Mutating a minibinder against a FliG C-terminal domain-containing protein

The starting design is a 65-residue helical minibinder that sits with its first helix against the target, a bacterial protein annotated as containing a flagellar motor switch protein FliG C-terminal domain. All structures and binding effects here are computed, and none has been measured.

Target: MGKIRSTLDIVMDRTKNLSMTSEERENLKRKELSDTVRAWVQRYLDGKMNLDEMRARVESSKDDRPLELSLLKSELVSGILLGADNDKLIDALDRVCGIDRGKISAIIDDHQAKLDALMSRNLEHLRLQLEKEGIRGSSVVPNLARSESWQDSARKVQDSLTREITGIL

Starting design: MTHEEAAKKLVRAAVVRVALSGNPEDAVEVFKDTLSDYSDEDKEAIKEEIIKIGAEVGYDFSGVL

Predicted complex (target, then binder):
Amino acid sequence: MGKIRSTLDIVMDRTKNLSMTSEERENLKRKELSDTVRAWVQRYLDGKMNLDEMRARVESSKDDRPLELSLLKSELVSGILLGADNDKLIDALDRVCGIDRGKISAIIDDHQAKLDALMSRNLEHLRLQLEKEGIRGSSVVPNLARSESWQDSARKVQDSLTREITGIL
Amino acid sequence: MTHEEAAKKLVRAAVVRVALSGNPEDAVEVFKDTLSDYSDEDKEAIKEEIIKIGAEVGYDFSGVL
């Protein structure tokens, strides 16, 4: 009945009795699944995995499938960037996640048009500012690359794109 | 599509990507993916147009081509 325990046995028992809360376990599992899903998306974008392989991995996940699919949608959407080739991401959202590619493409096209208009407006503003300062000539170039207004506008349109696509997932 | 039209499309995409990331090196990926479809002769002509068109709006793409 009364066994003398070593110091190591006592430490191991205390470590064993220190348990994560239910919330902490769920957060760890979500992070592990998120890391797994991010790896799948990276391999797919690198051409090391195709859509059928991705679908098979999602379908092989039993109890975790709803969370895993949610994480996959979020990861794919986070990769959609204005000005980039988004075809592989749209294909995965459509053919693995069941999100209509026509709706995604329409949202991207609308935001691309908004961004093009903002680019033109920022260039016109920079050009007019140079003229106001008495700087003229065909060799005078508006510097869009240094325009914080342009950079902020682009970021806001990108954030709006991500929000709107997330809203139809 | 002419070399100028191809270059305009690529410059537009690169300007957006650099603005979003804040990293001029992101233009490399934009140019590499599309230019890989062209012959070496066409690549050089398009690269020259990219540098010209980028410079017209304040972007120096010469170091990323």

On helix 1 of the binder, R12 forms a salt bridge with target D116, while A13, V16 and R17 lie along the target's L81–G83 loop, with V16 also reaching L115. Binder V15 and A19 rest on target W150, and L20 meets target A154 and Q158. Further along, binder V57 on helix 3 touches target L123 and pairs backbone to backbone with L144. In the following loop, Y59 lies against target L144 and A145 and hydrogen-bonds to W150.

Each mutant is compared with the parent sequence, meaning the best design up to that point.

1. With R12N+V15E+Y59L, predicted binding deteriorates sharply relative to the parent sequence. No reliable bound arrangement emerges. Asparagine lacks the charge that paired with target D116, glutamate puts an acid where valine met target W150, and leucine cannot make tyrosine's hydrogen bond. Any of these could be responsible.

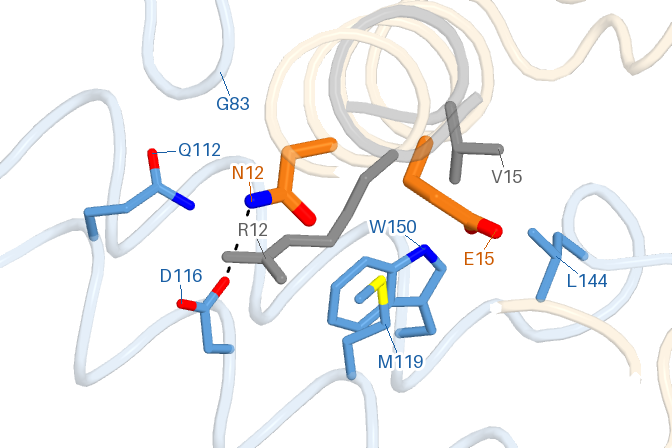
V15E and R12N near target D116, M119 and W150, with old side chains in gray, new ones in orange and target residues in blue. Dashes in these pictures mark polar contacts in a single prediction; the text goes by what most predictions agree on, which may be fewer bonds.

2. Next is R12L+V16L+L20M. Modelled binding is greatly diminished, and the binder has no dependable placement. Leucine at 12 cannot form the salt bridge, and the other mutations reshape side chains that fitted against target L82, L115 and A154. Keeping those positions hydrophobic is not enough in this combination.

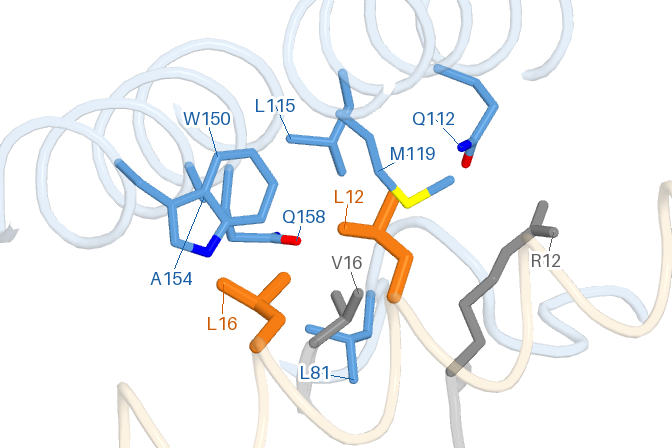
V16L and R12L with target L81, L115, M119 and W150.

3. The V15M+D26S form is predicted to grip the target more tightly. Binder position 15 trades its contact with target W150 for one with M119, a good partner for a long, flexible, nonpolar side chain. Position 26, on helix 2, has no lasting target contact before or after. Methionine is the more obvious explanation, though it is not tested alone. Both mutations enter the parent sequence.

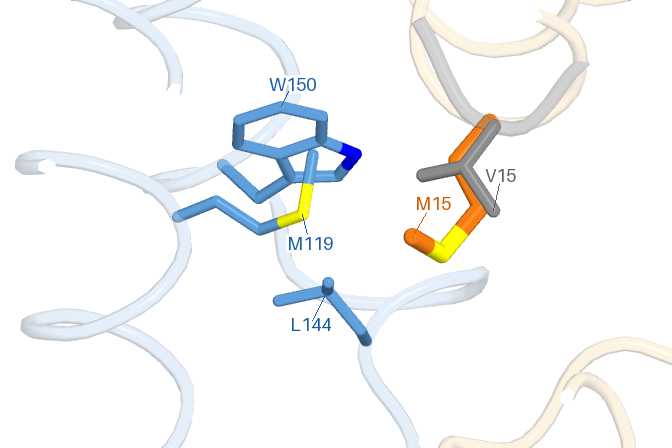
V15M among target M119, L144 and W150.

4. A19N+E56Y+G58F is expected to weaken binding severely. The model cannot place this mutant with confidence. In the parent, A19 rests on target W150, E56 grazes target V141 and P142, and G58 makes a backbone hydrogen bond with P142. Glycine allows backbone angles that phenylalanine disfavors, so that loop may be disturbed, as may the nonpolar contact at 19.

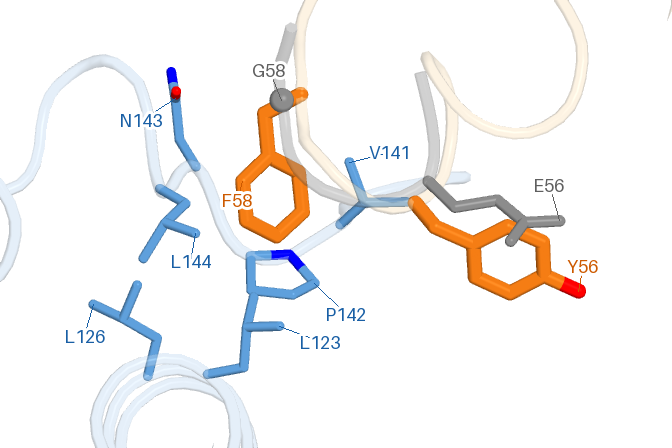
G58F and E56Y laid onto the parent's pose, near target V141, P142 and L144.

5. The R12K+T34R mutant's predicted affinity increases. Lysine keeps the salt bridge and close contact with target D116, and adds packing against M119, presumably through its hydrocarbon stem. On helix 2, R34 just reaches target A84 and D85, where threonine made no consistent contact. Either could help, and both are carried forward.

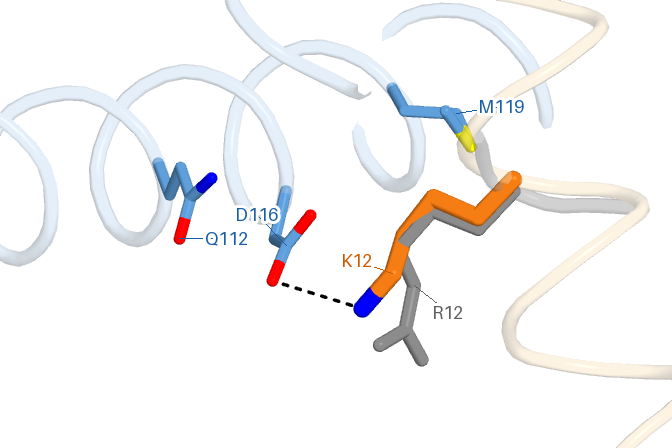
R12K beside target Q112, D116 and M119.

6. The binder is changed by L20P+E56N+G58F, and the computed result is a major impairment. There is no trustworthy complex to inspect. Proline probably distorts helix 1 where leucine met target A154 and Q158. G58F again replaces the glycine bonded to target P142, and E56N alters a marginal contact beside it.

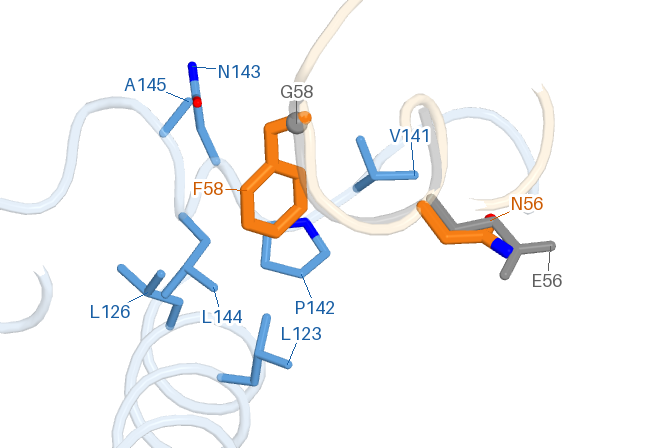
G58F and E56N superimposed on the parent's pose, with target V141, P142 and N143.

7. For K12H+A13H, predicted binding falls far below that of the parent sequence. No clear binding mode remains. Histidine is shorter than lysine and mostly neutral, making it a poor partner for target D116. At 13, a ring may not fit where alanine sat against target G83.

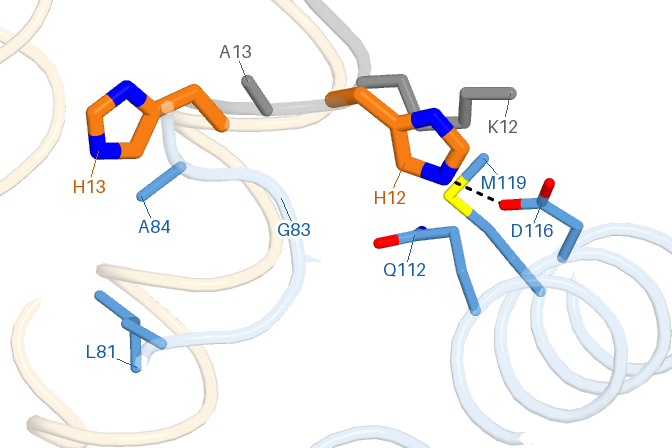
K12H and A13H with target G83, A84, D116 and M119.

8. Now consider V16T+R17F. Binding is predicted to be much diminished, with the binder's position left uncertain. Threonine has nearly valine's shape but brings a hydroxyl among target L82, L115 and W150, a plausible penalty in so nonpolar a spot. R17 only brushes target L81, L82 and A84 in the parent, and the effect of its replacement cannot be separated out.

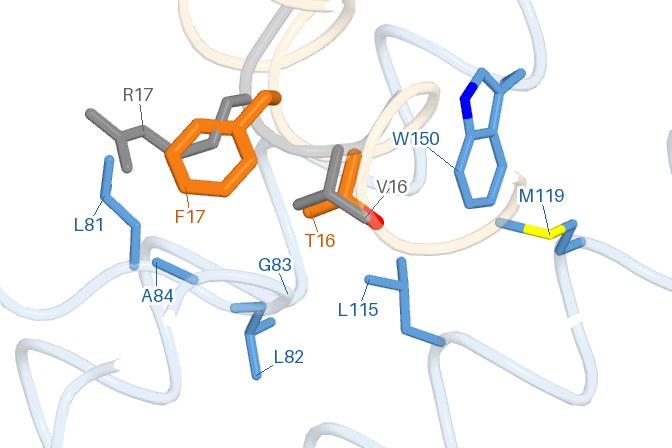
V16T and R17F near target L81, L82, L115 and W150.

9. The M15V+V16L+V57F form grips the target far less tightly in the model. It still docks, with V15 touching target W150 as well as M119. L16 keeps target L82 and L115 but loses W150, and F57 retains the L123 contact and the backbone bond to L144. These modest differences do not explain so large a drop.

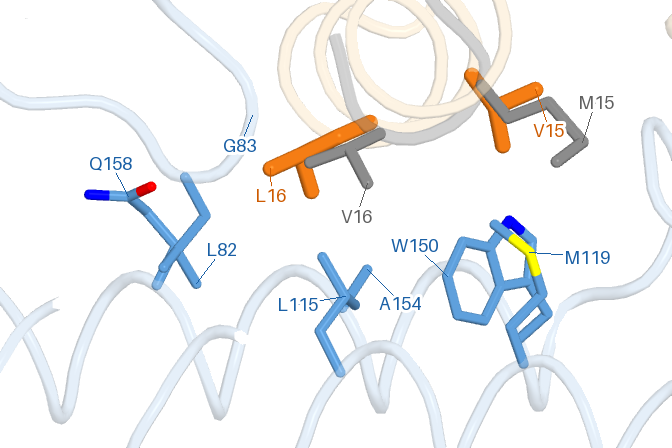
V16L and M15V among target L82, L115, M119 and W150.

10. E56S+Y59W is expected to weaken binding greatly. The calculation settles on no convincing arrangement. E56 is peripheral, so suspicion falls on position 59, where tyrosine both lies against target L144 and A145 and hydrogen-bonds to W150. Tryptophan is aromatic too, but it is larger and has no hydroxyl.

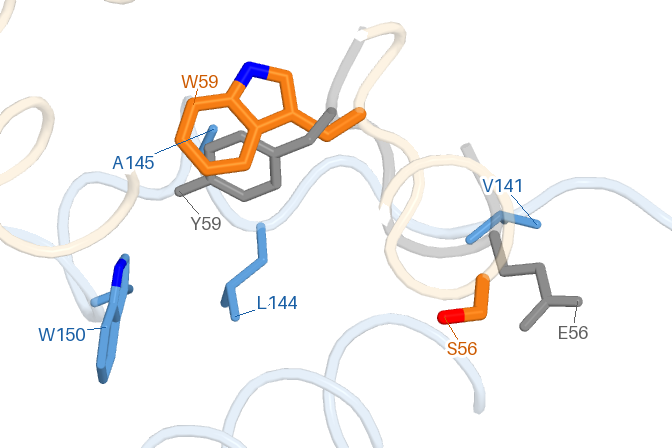
Y59W and E56S with target V141, L144, A145 and W150.

11. The K12H+A55V mutant's computed affinity decreases steeply. Its placement is again unreliable. Binder A55 only skims target V141, whereas K12 engages both D116 and M119. This repeat of K12H with a different companion points toward the loss of lysine, although valine could also crowd the edge of the site.

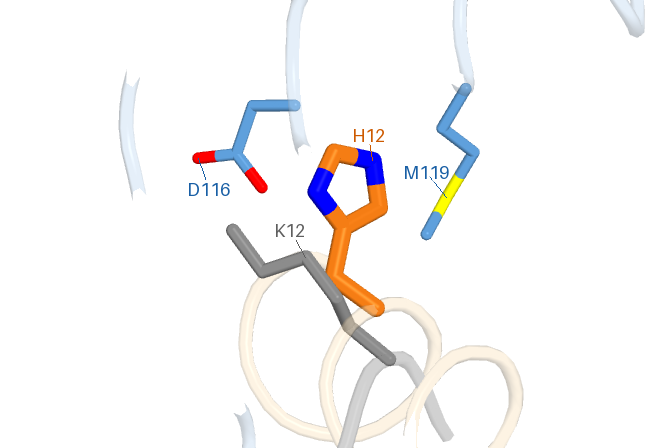
K12H next to target D116 and M119.

12. Changing the binder by K12G+R34K brings a large predicted impairment. No credible complex forms. Glycine removes the side chain that met target D116 and M119, and it tends to destabilize helices. R34K preserves the charge at a light contact with target A84 and D85, so it seems the lesser suspect.

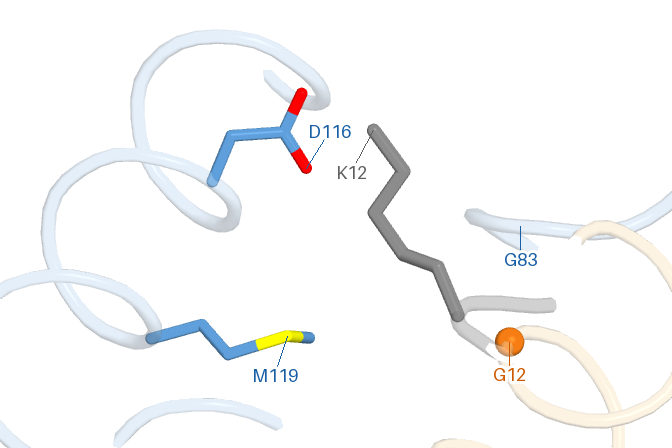
K12G with target G83, D116 and M119.

13. With K12W+A19V+L20I, modelled binding deteriorates markedly, although the binder still docks. W12 lies against target D116 and M119 but makes no salt bridge. V19 keeps target W150 and Q151, adds A154 and hydrogen-bonds through its backbone to R155, while I20 loses A154 and keeps Q158.

Elsewhere, binder R34 settles against target A84, V16 leaves W150, and G58 loses its backbone bond to P142. The new packing apparently cannot make up for what is lost, including the charge pair.

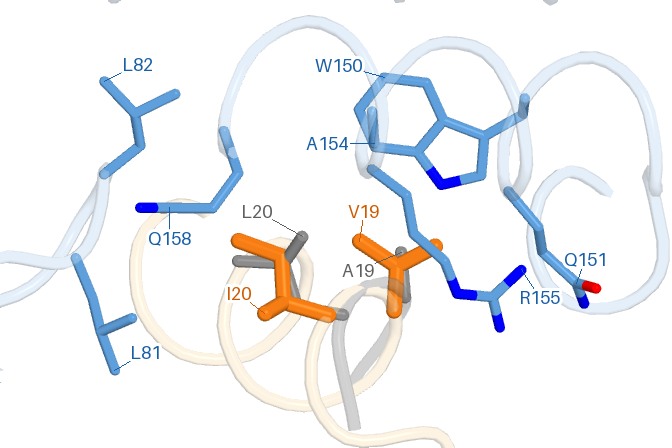
A19V and L20I near target W150, Q151, A154, R155 and Q158.

14. Next comes V16I+A19F+E56F. Predicted binding is heavily diminished, and no dependable pose is found. Binder V16 and A19 both rest on target W150 in the parent, so enlarging them together may hold helix 1 off the surface. E56F also adds bulk near target V141 and P142.

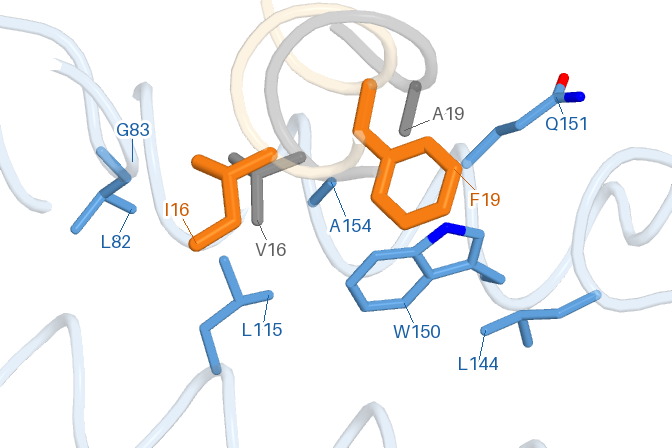
V16I and A19F laid onto the parent's pose, with target L82, L115, W150 and Q151.

15. The A6V+V18I form is predicted to hold the target more tightly. Both positions are on helix 1, where 6 still makes no persistent target contact and I18 now just grazes target Q151. The binder shifts, bringing its A13 onto target A84, M15 onto W150 and V16 onto L81. Meanwhile V16 leaves target L82 and W150, and A19 also leaves W150.

The benefit may come from this reseating, but it cannot be assigned to one mutation. Both join the parent sequence.

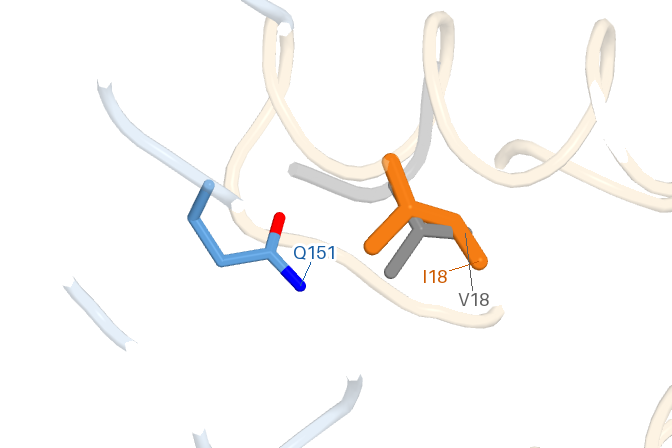
V18I near target Q151, with the previous binder laid onto the new pose.

16. R34E+Y59H is expected to weaken binding substantially. E34 loses arginine's contact with target A84, and its charge may be unwelcome near D85. H59 hardly reaches target A145, giving up tyrosine's packing on L144 and its hydrogen bonds to W150 and Q151. The binder moves, so that M15 exchanges target M119 and W150 for L144 and A145, A13 leaves A84, and V16 regains L82. Weaker anchoring at either mutated site could explain the slip.

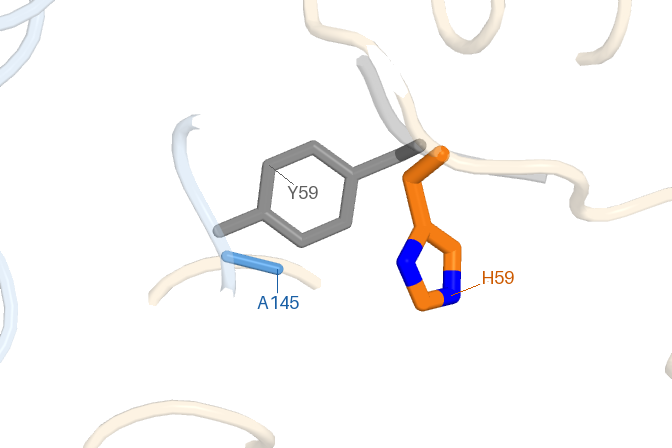
Y59H beside target A145, with the previous binder laid onto the new pose.

17. The V28K+D33S+D37S mutant's predicted affinity rises. None of the new side chains holds a steady target contact, and the faint one between binder D37, in a loop, and target K88 disappears. The contacts therefore do not explain the gain. A less negative binder or a change in the stability of helix 2 might contribute. All three mutations are kept.

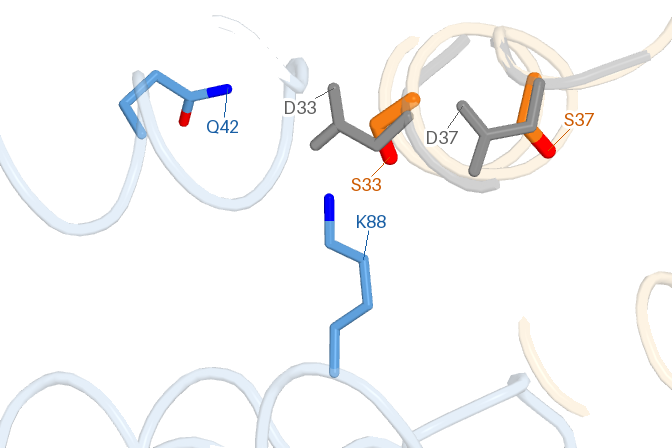
D37S and D33S with target Q42 and K88.

18. The binder is changed by K12R+V57L, and a severe impairment is predicted. Despite the conservative chemistry, the model finds no reliable placement. Arginine paired with target D116 in the starting design, so it is not inherently incompatible, but it may suit the shifted pose less well. Alternatively, leucine may upset the fit against target L123 and L144 and the backbone bond there.

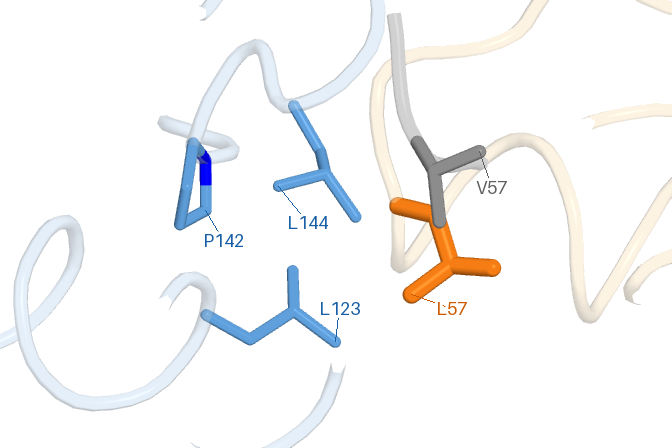
V57L among target L123, P142 and L144.

The best design overall is mutant 17, which carries A6V+R12K+V15M+V18I+D26S+V28K+D33S+T34R+D37S. It is predicted to bind far better than the starting design, and its interface is modelled with confidence.

Final design: MTHEEVAKKLVKAAMVRIALSGNPESAKEVFKSRLSSYSDEDKEAIKEEIIKIGAEVGYDFSGVL

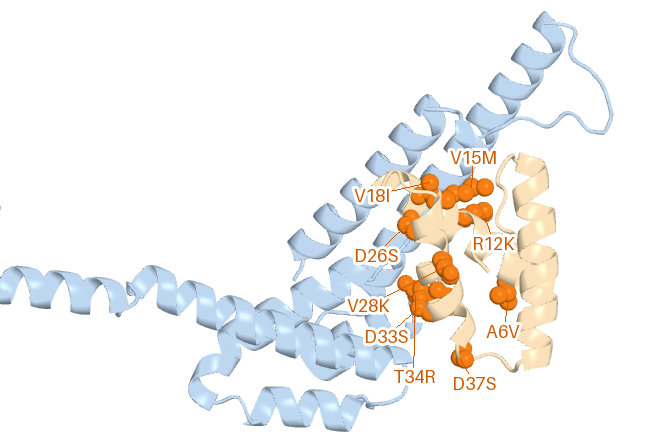
The whole final complex, with the target in pale blue, the binder in pale orange and side chains that differ from the start as orange spheres.

So what does this target want? Every mutant combines mutations, so preferences at single positions are inferences. On binder helix 1, the predictions favor a positive charge at 12, preferably lysine, pairing with target D116 and lying against M119. They favor flexible, nonpolar methionine at 15, between target M119 and W150. The rest of that face stays as it began: A13 and R17 at the target's L81 loop, V16 against target L81, L115 and Q158, small A19 against Q151 and R155, and L20 against R155 and Q158.

Beyond helix 1, the favored design has V30 on target L81, and R34 on target A84 with a hydrogen bond to the backbone of D85. It keeps compact V57 against target L123 and L144, backbone bond included, followed by glycine at 58. Tyrosine at 59 supplies both a ring for target L144 and A145 and hydrogen bonding to W150 and Q151.

The predictions argue against an uncharged residue at 12, extra bulk at 13, 16, 19, 57 or 58, polar replacements at 15, 16 or 19, proline at 20, an acid at 34, and replacing Y59. Even similar side chains at the center of the interface appear in mutants with large predicted losses, while positions at its edge or away from it look more open to change.